User: The target is a JAB domain-containing protein from Paenibacillus, and the binder is a 63-residue minibinder.

Target: MLDSTAASTLSLSPQAYASIVSYCQSQLPNEACGLLASSVTSPSSTLSDNVPLAVDVALPIANVHPEPRHAFTFDPQAWINAYYFMMRTNQSLIGYFHSHPTTAPIPSLSDAAGLPQGTDPVMLIVSFAATQPQLSAYRLLSSAQTWFTLTVAITPEAPIK

Starting design: DREEFLREALEALKKLYDSTGGNYSQAQVEALARLTAEDYGMDEEAVEEALRRFDEFVRRVEQ

This is the structural model for those sequences.
């Protein structure tokens, strides 16, 4: 049996981490949201088999929810533009992120309802409830309808081979 | 070329379907097809063919 550590860890490059936190902070007091992508994963067939949970690209998407301090809805056009950008640059969709301006980084009922079913999506939550941003990540397992907590790691770039 | 456009456009549209669980608007479907067509230099006839193939895909998976 393969080690489940790769499937239980979400790795963020320092650049992706910085851009996610910076964007989410810039949107306060509103919830921010967007896509998480990987430039190191094959576009389609590898993604459906054993996709590593490594994120090196974050694609912010405008939140167009009518109550944006408390919920998020992806702007449909911005979502399409971001998805097209991923396709053009050979990136693979890994998951989604959004922020909690004032509450802990724990998924709400509305967070689950906003995600596509049947794809076991990954969700990264950035919370500003504490003095420093707190990041938590989850995978929604459609077969169990439960959130599995993922370990969040920031993977430094290492130019040495 | 036209076949590469159709492959890429259909793949993008299928991903939209899978990513949203079918919860998208026709405007989003058309926008994605047209964005792809602009990048490939395709005309509206090619866009309509991509949309038709996507409609077939949706009908097949929703049977």
């Amino acid at each position: 049996m393969l080690d489940s550590t790769a499937a239980s860890t979400l790795s963020l490059s320092p650049q992706a981490y910085a851009s996610i936190v910076s964007y989410c902070q810039s949107q306060l007091p509103n919830e921010a949201c967007g896509l998480l992508a990987s430039s190191v994963t094959s576009p389609s067939s590898t993604l459906s088999d054993n996709v590593p949970l490594a994120v090196d690209v974050a694609l912010p998407i405008a939140n167009v929810h009518p109550e944006p301090r408390h919920a998020f809805t992806f702007d449909p056009q911005a979502w399409i533009n971001a998805y097209y950008f991923m396709m053009r640059t050979n990136q693979s969709l890994i998951g989604y992120f959004h922020s909690h301006p004032t509450t802990a980084p724990i998924p709400s009922l509305s967070d689950a309802a906003g995600l596509p079913q049947g794809t076991d999506p990954v969700m990264l939550i950035v919370s500003f409830a504490a003095t420093q941003p707190q990041l938590s990540a989850y995978r929604l397992l459609s077969s169990a309808q439960t959130w599995f907590t993922l370990t969040v790691a920031i993977t430094p770039e290492a130019p040495i081979k | 070329d036209r076949e590469e456009f159709l492959r890429e456009a259909l793949e993008a549209l299928k991903k939209l379907y899978d990513s949203t669980g079918g919860n998208y608007s026709q405007a989003q479907v058309e926008a994605l097809a047209r964005l792809t067509a602009e990048d490939y230099g395709m005309d509206e006839e090619a866009v309509e063919e991509a949309l038709r193939r996507f409609d077939e895909f949706v009908r097949r998976v929703e049977q």

How does this design sit on the target?

Model: It has three helices but no reliably placed position on the target. All structures and binding effects here are computational judgments, not measurements.

User: Which way does predicted affinity move with Leu32Ala in the binder?

Model: Downward. The replacement trims a hydrophobic side chain in helix 2 to a methyl group. Neither design docks convincingly, so contacts cannot explain the loss.

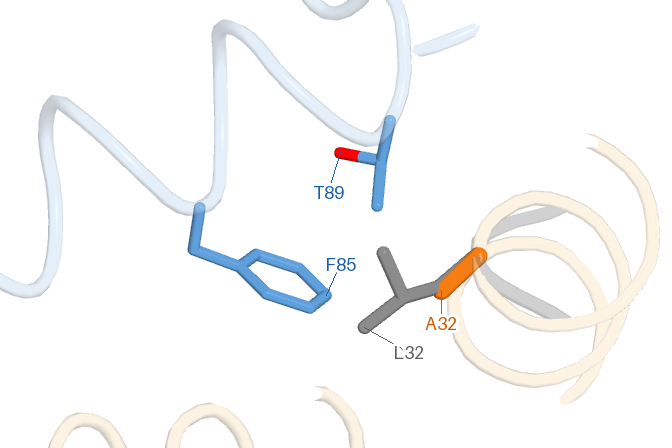
Leu32Ala near target Phe85 and Thr89, with the old binder laid onto the new pose, the old side chain gray, the new one orange and target residues blue. In every panel, a dashed line is a polar contact in that particular model; some don't hold up in repeat predictions, and the text doesn't count them.

User: Does Glu11Val make it a better binder?

Model: No, it is predicted to be no different. Helix 1 trades an acid for a small hydrophobic group, and placement stays uncertain.

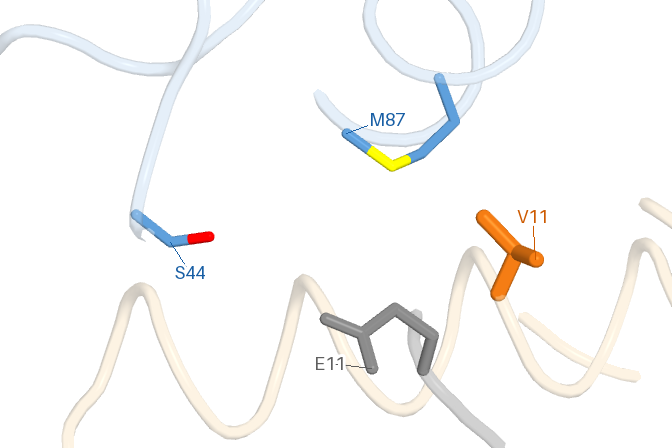
Glu11Val with target Ser44 and Met87.

User: If Lys15Tyr/Thr36Tyr/Asp39Ile were built, would it beat the running best?

Model: Probably not; it is expected to fall short. Helices 1 and 2 each gain an aromatic ring and lose a charge, without settling on a site.

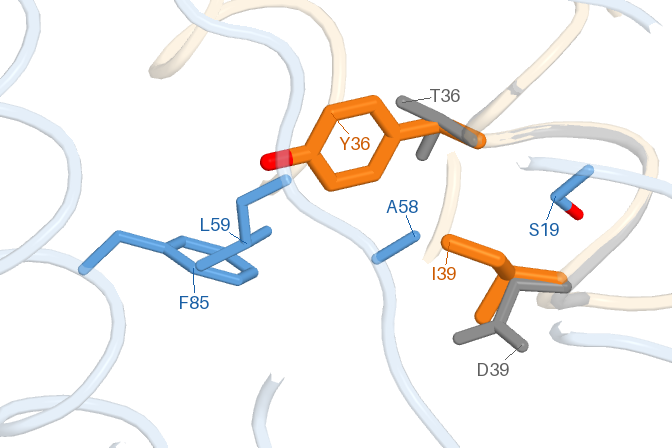
Asp39Ile and Thr36Tyr with target Ser19, Ala58, Leu59 and Phe85, the old binder laid onto the new pose.

User: Is Glu8Lys/Leu35Ser predicted to strengthen or weaken binding?

Model: To weaken it. A charge reverses in helix 1 and a hydrophobic position turns polar in helix 2. There are no dependable contacts to show which matters.

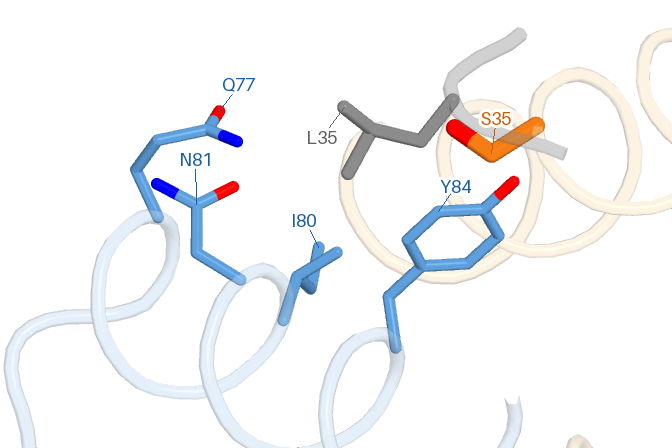
Leu35Ser with target Gln77, Ile80, Asn81 and Tyr84.

User: Would Leu35Ile be a step backward?

Model: No, the prediction is more like standing still. This helix 2 side chain changes its branching but stays hydrophobic, and docking remains unresolved.

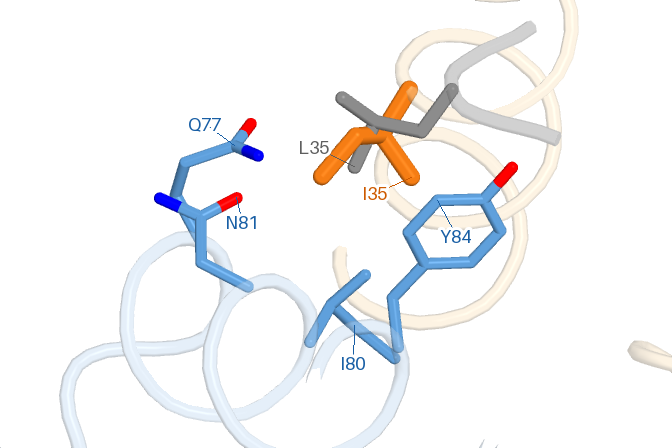
Leu35Ile with target Gln77, Ile80, Asn81 and Tyr84.

User: Where does computed affinity go with Gln28Met?

Model: Nowhere; it stays about level. Swapping an amide for a flexible nonpolar chain in helix 2 brings no clear binding mode.

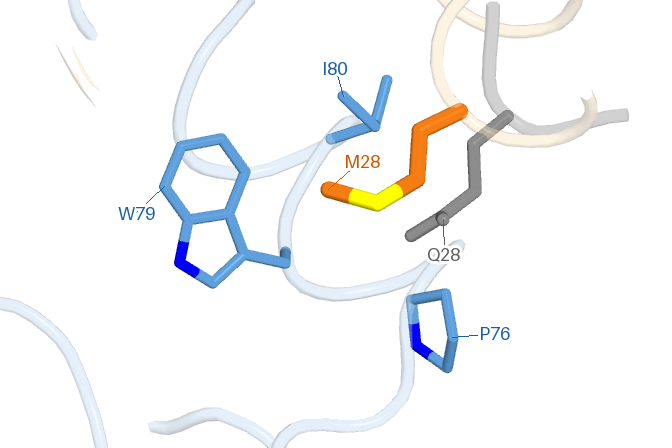
Gln28Met with target Pro76, Trp79 and Ile80.

User: Does Ala31Phe/Thr36Arg make a better binder?

Model: No, a worse one, by prediction. Helix 2 gains a bulky ring and a long positive side chain, but placement is too uncertain to suggest a cause.

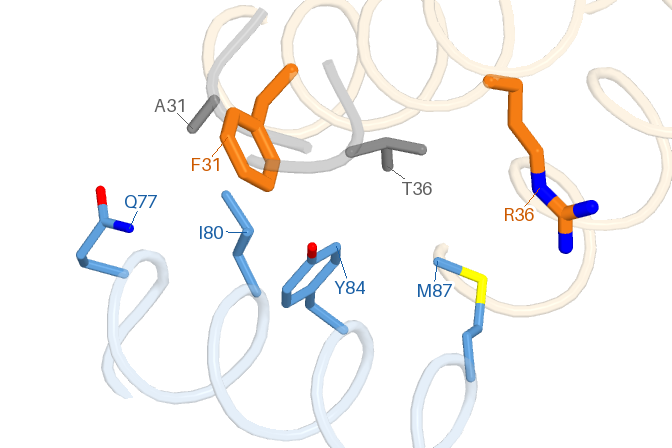
Ala31Phe and Thr36Arg with target Gln77, Ile80, Tyr84 and Met87.

User: Would the Glu8Ser/Leu32Phe/Leu35Phe mutant outdo the running best?

Model: Probably not; its modelled binding is weaker. Helix 1 loses an acid and two helix 2 leucines become aromatic, with no trustworthy contacts to interpret. The starting design remains the running best.

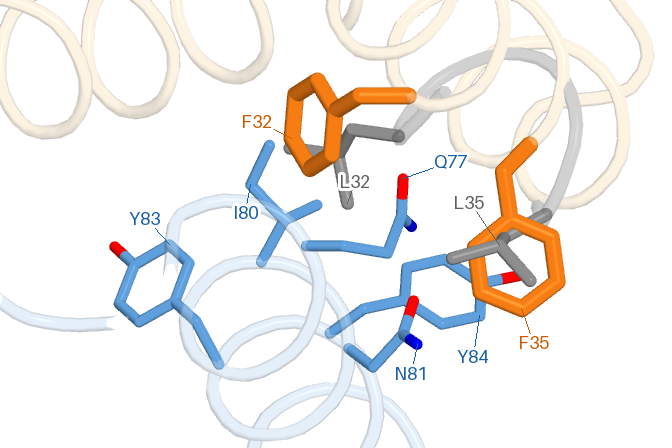
Leu32Phe and Leu35Phe with target Ile80, Asn81, Tyr83 and Tyr84.

User: Is Asp18Arg/Gln28Glu/Ala31Ile predicted to strengthen or weaken binding?

Model: To strengthen it greatly, and the binder now takes a well-defined position. In helix 2, Glu28 lies against target Pro76, Trp79 and Ile80 and hydrogen-bonds to Trp79, while Ile31 meets target Gln77 and Ile80. Arg18, in helix 1, only grazes target Thr119.

A carboxylate can accept a hydrogen bond from tryptophan, and isoleucine offers more nonpolar surface than alanine, so both plausibly suit this target helix. No single replacement can take the credit, though. All three carry forward.

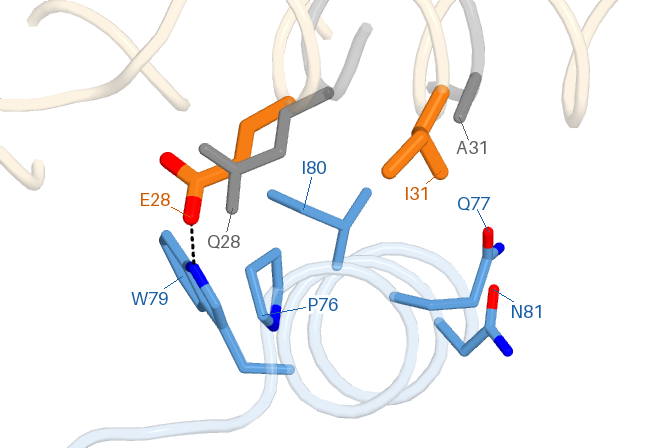
Gln28Glu and Ala31Ile with target Pro76, Gln77, Trp79 and Ile80.

User: Would Leu16Met/Asp39Lys be a step backward?

Model: Yes, predicted binding worsens sharply. In the running best, Leu16 of helix 1 nestles against target Trp79, Ile80 and Tyr83. Asp39 of helix 2 touches and hydrogen-bonds to target Tyr84 and forms a salt bridge with target Arg88. The mutant loses its defined position. Lysine may repel that arginine, though methionine could also fit less well.

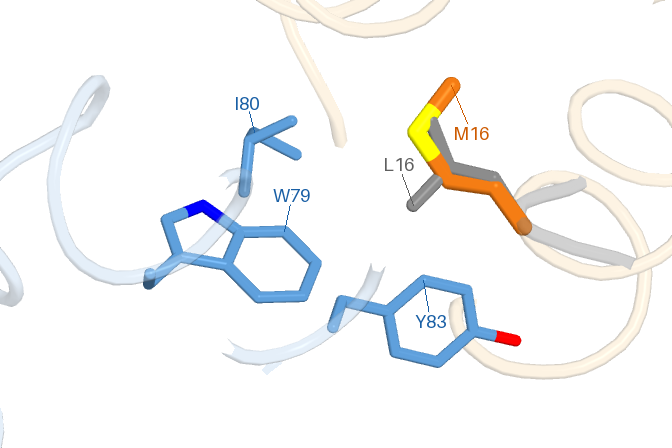
Leu16Met with target Trp79, Ile80 and Tyr83, the mutant laid onto the earlier design's pose.

User: Which direction does predicted affinity take with Ile31Ser/Asp39Glu?

Model: Steeply downward, and docking again becomes uncertain. Serine lacks the nonpolar bulk that binder Ile31 sets against target Gln77 and Ile80. Glutamate keeps the charge but may be too long to engage target Tyr84 and Arg88 as aspartate does. Either or both could be responsible.

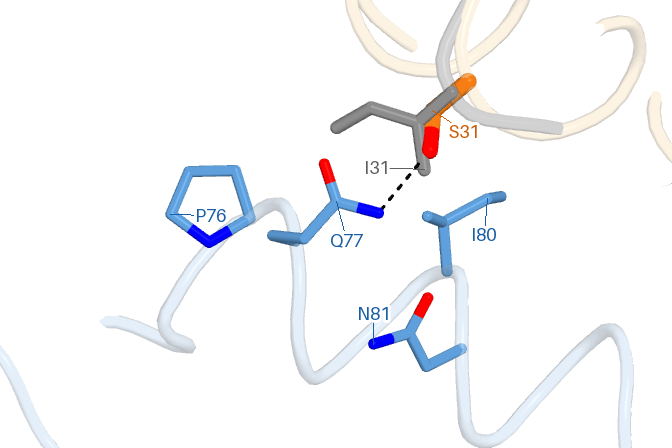
Ile31Ser with target Pro76, Gln77, Ile80 and Asn81.

User: Does Ser19Asp improve the binder?

Model: Yes, it is predicted to, and it joins the running best. Both serine and aspartate at this helix 1 position touch and hydrogen-bond to target Tyr83, but the backbone of binder Leu16 now bonds to that tyrosine too. The carboxylate may be a better partner for its hydroxyl, helping to seat the helix.

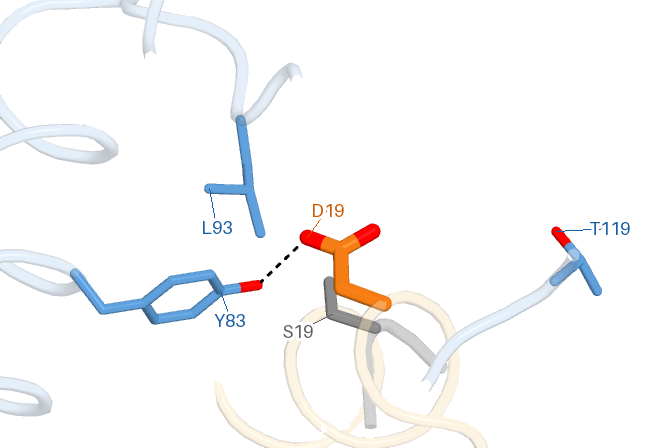
Ser19Asp with target Tyr83, Leu93 and Thr119.

User: Assuming Asn23Ser/Phe57Trp were built, would it beat the running best?

Model: Most likely yes, according to the prediction, so both replacements are kept. In a binder loop, Ser23 rests on target Pro116 as asparagine does, but its hydrogen bond shifts from the backbone of target Leu115 to that of Gln117. The shorter side chain may suit this target loop. Binder position 57, in helix 3, makes no consistent target contact either way, although an indirect contribution is possible.

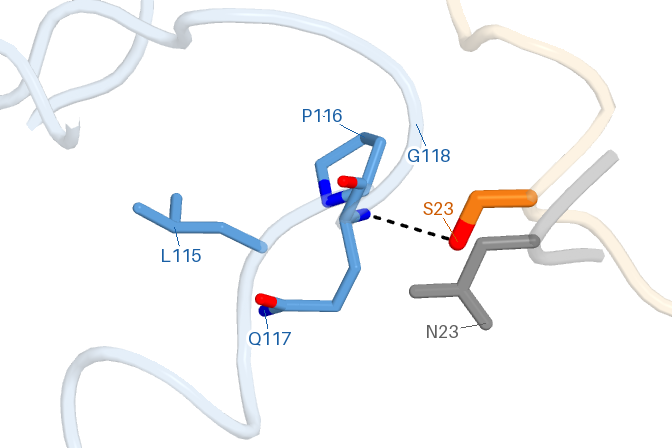
Asn23Ser with target Leu115, Pro116, Gln117 and Gly118.

User: Is Lys15Arg/Glu28Asp/Thr36Val predicted to strengthen or weaken binding?

Model: Neither; it stays about the same. In helix 1, Arg15 keeps lysine's contact with target Met87 and its backbone hydrogen bond to target Tyr83, and also reaches target Pro43. In helix 2, Asp28 retains target Trp79 and Ile80, hydrogen bond included, but loses Pro76. Val36 sits against target Tyr84, which threonine only brushes, while binder Leu32 loses target Met87. The gains and losses may cancel.

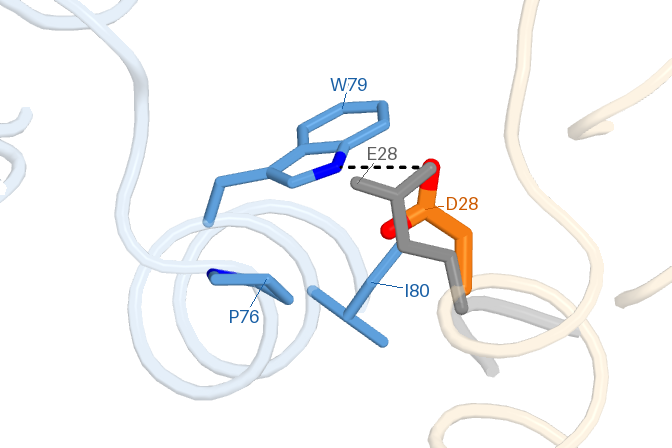
Glu28Asp with target Pro76, Trp79 and Ile80.

User: Would Ala27Glu/Thr36Val set the binder back?

Model: No, predicted binding stands still. In helix 2, Glu27 reaches target Pro76, where alanine has no lasting contact, and Val36 again meets target Tyr84. Binder Leu32 again loses target Met87, perhaps offsetting them.

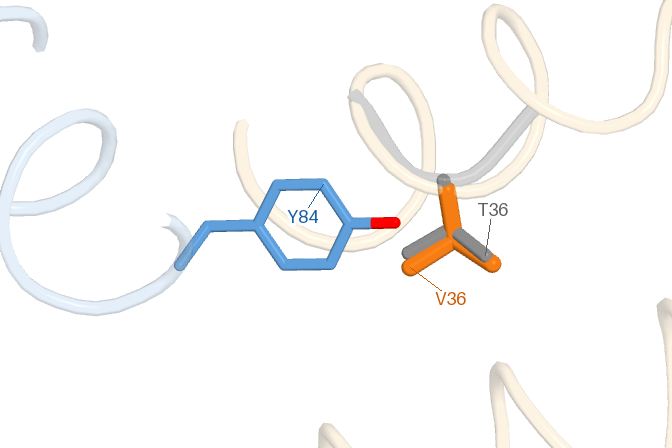
Thr36Val with target Tyr84.

User: Which way does computed affinity move with Lys15Arg/Ile31Ala/Thr36Val?

Model: It stays put. Binder Arg15 adds contact with target Pro43 and a hydrogen bond to the backbone of target Gln91. Binder Val36 meets target Tyr84, and binder Leu32 loses target Met87. Binder Ala31 keeps target Ile80 but gives up Pro76 and Gln77. Isoleucine therefore seems dispensable here, though the other replacements may compensate.

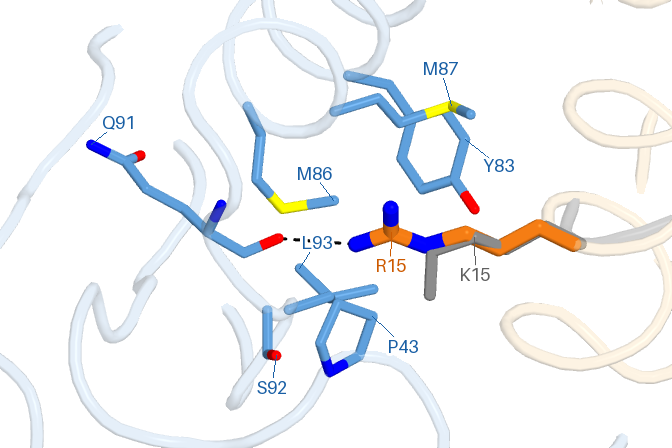
Lys15Arg with target Pro43, Tyr83, Met87 and Gln91.

User: Does Arg7Glu/Thr36Val make a better binder?

Model: No, it is predicted to be much the same. Position 7, in helix 1, has no stable target contact with either charge. Binder Val36 gains packing against target Tyr84, but binder Asp39 loses its salt bridge to target Arg88, possibly an even trade.

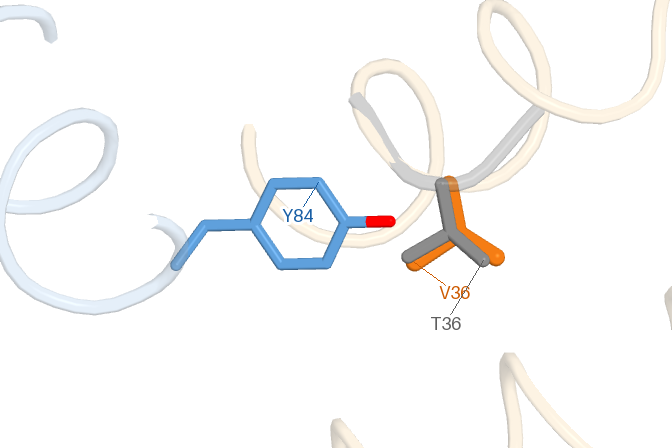
Thr36Val beside target Tyr84.

User: Which design is best overall?

Model: The one carrying Asp18Arg/Ser19Asp/Asn23Ser/Gln28Glu/Ala31Ile/Phe57Trp. It is predicted to bind far better than the start, with a confidently modelled interface.

Its sequence: DREEFLREALEALKKLYRDTGGSYSQAEVEILARLTAEDYGMDEEAVEEALRRFDEWVRRVEQ

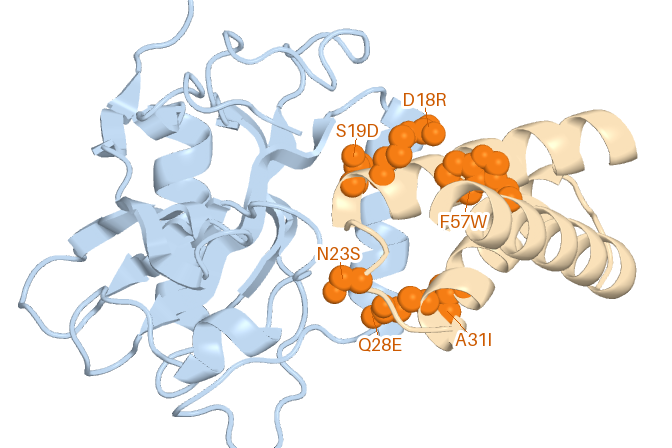
The final complex, with the target pale blue, the binder pale orange and side chains that differ from the start as orange spheres.

User: What does this target want from a binder?

Model: The predictions favor nonpolar cover for the target's helical face around Trp79, Ile80, Tyr83, Tyr84 and Met87. Binder Leu16, Leu32 and Leu35 supply it, flanked by Ala12, Lys15 and Ile31.

Around that patch they favor binder acids: Asp19 for target Tyr83, Glu28 (or perhaps aspartate) for target Trp79, and Asp39 for target Tyr84 and Arg88. The binder's small polar Thr20 and Ser23 meet the target loop at Pro116.

They argue against disturbing binder Asp39, although it changes only alongside other replacements. More tentatively, since those mutants never dock clearly, they disfavor small or aromatic side chains at binder positions 32 and 35 and bulky ones at 36. Extra contacts from binder positions 15, 27 and 36 bring no predicted gain in the combinations tried.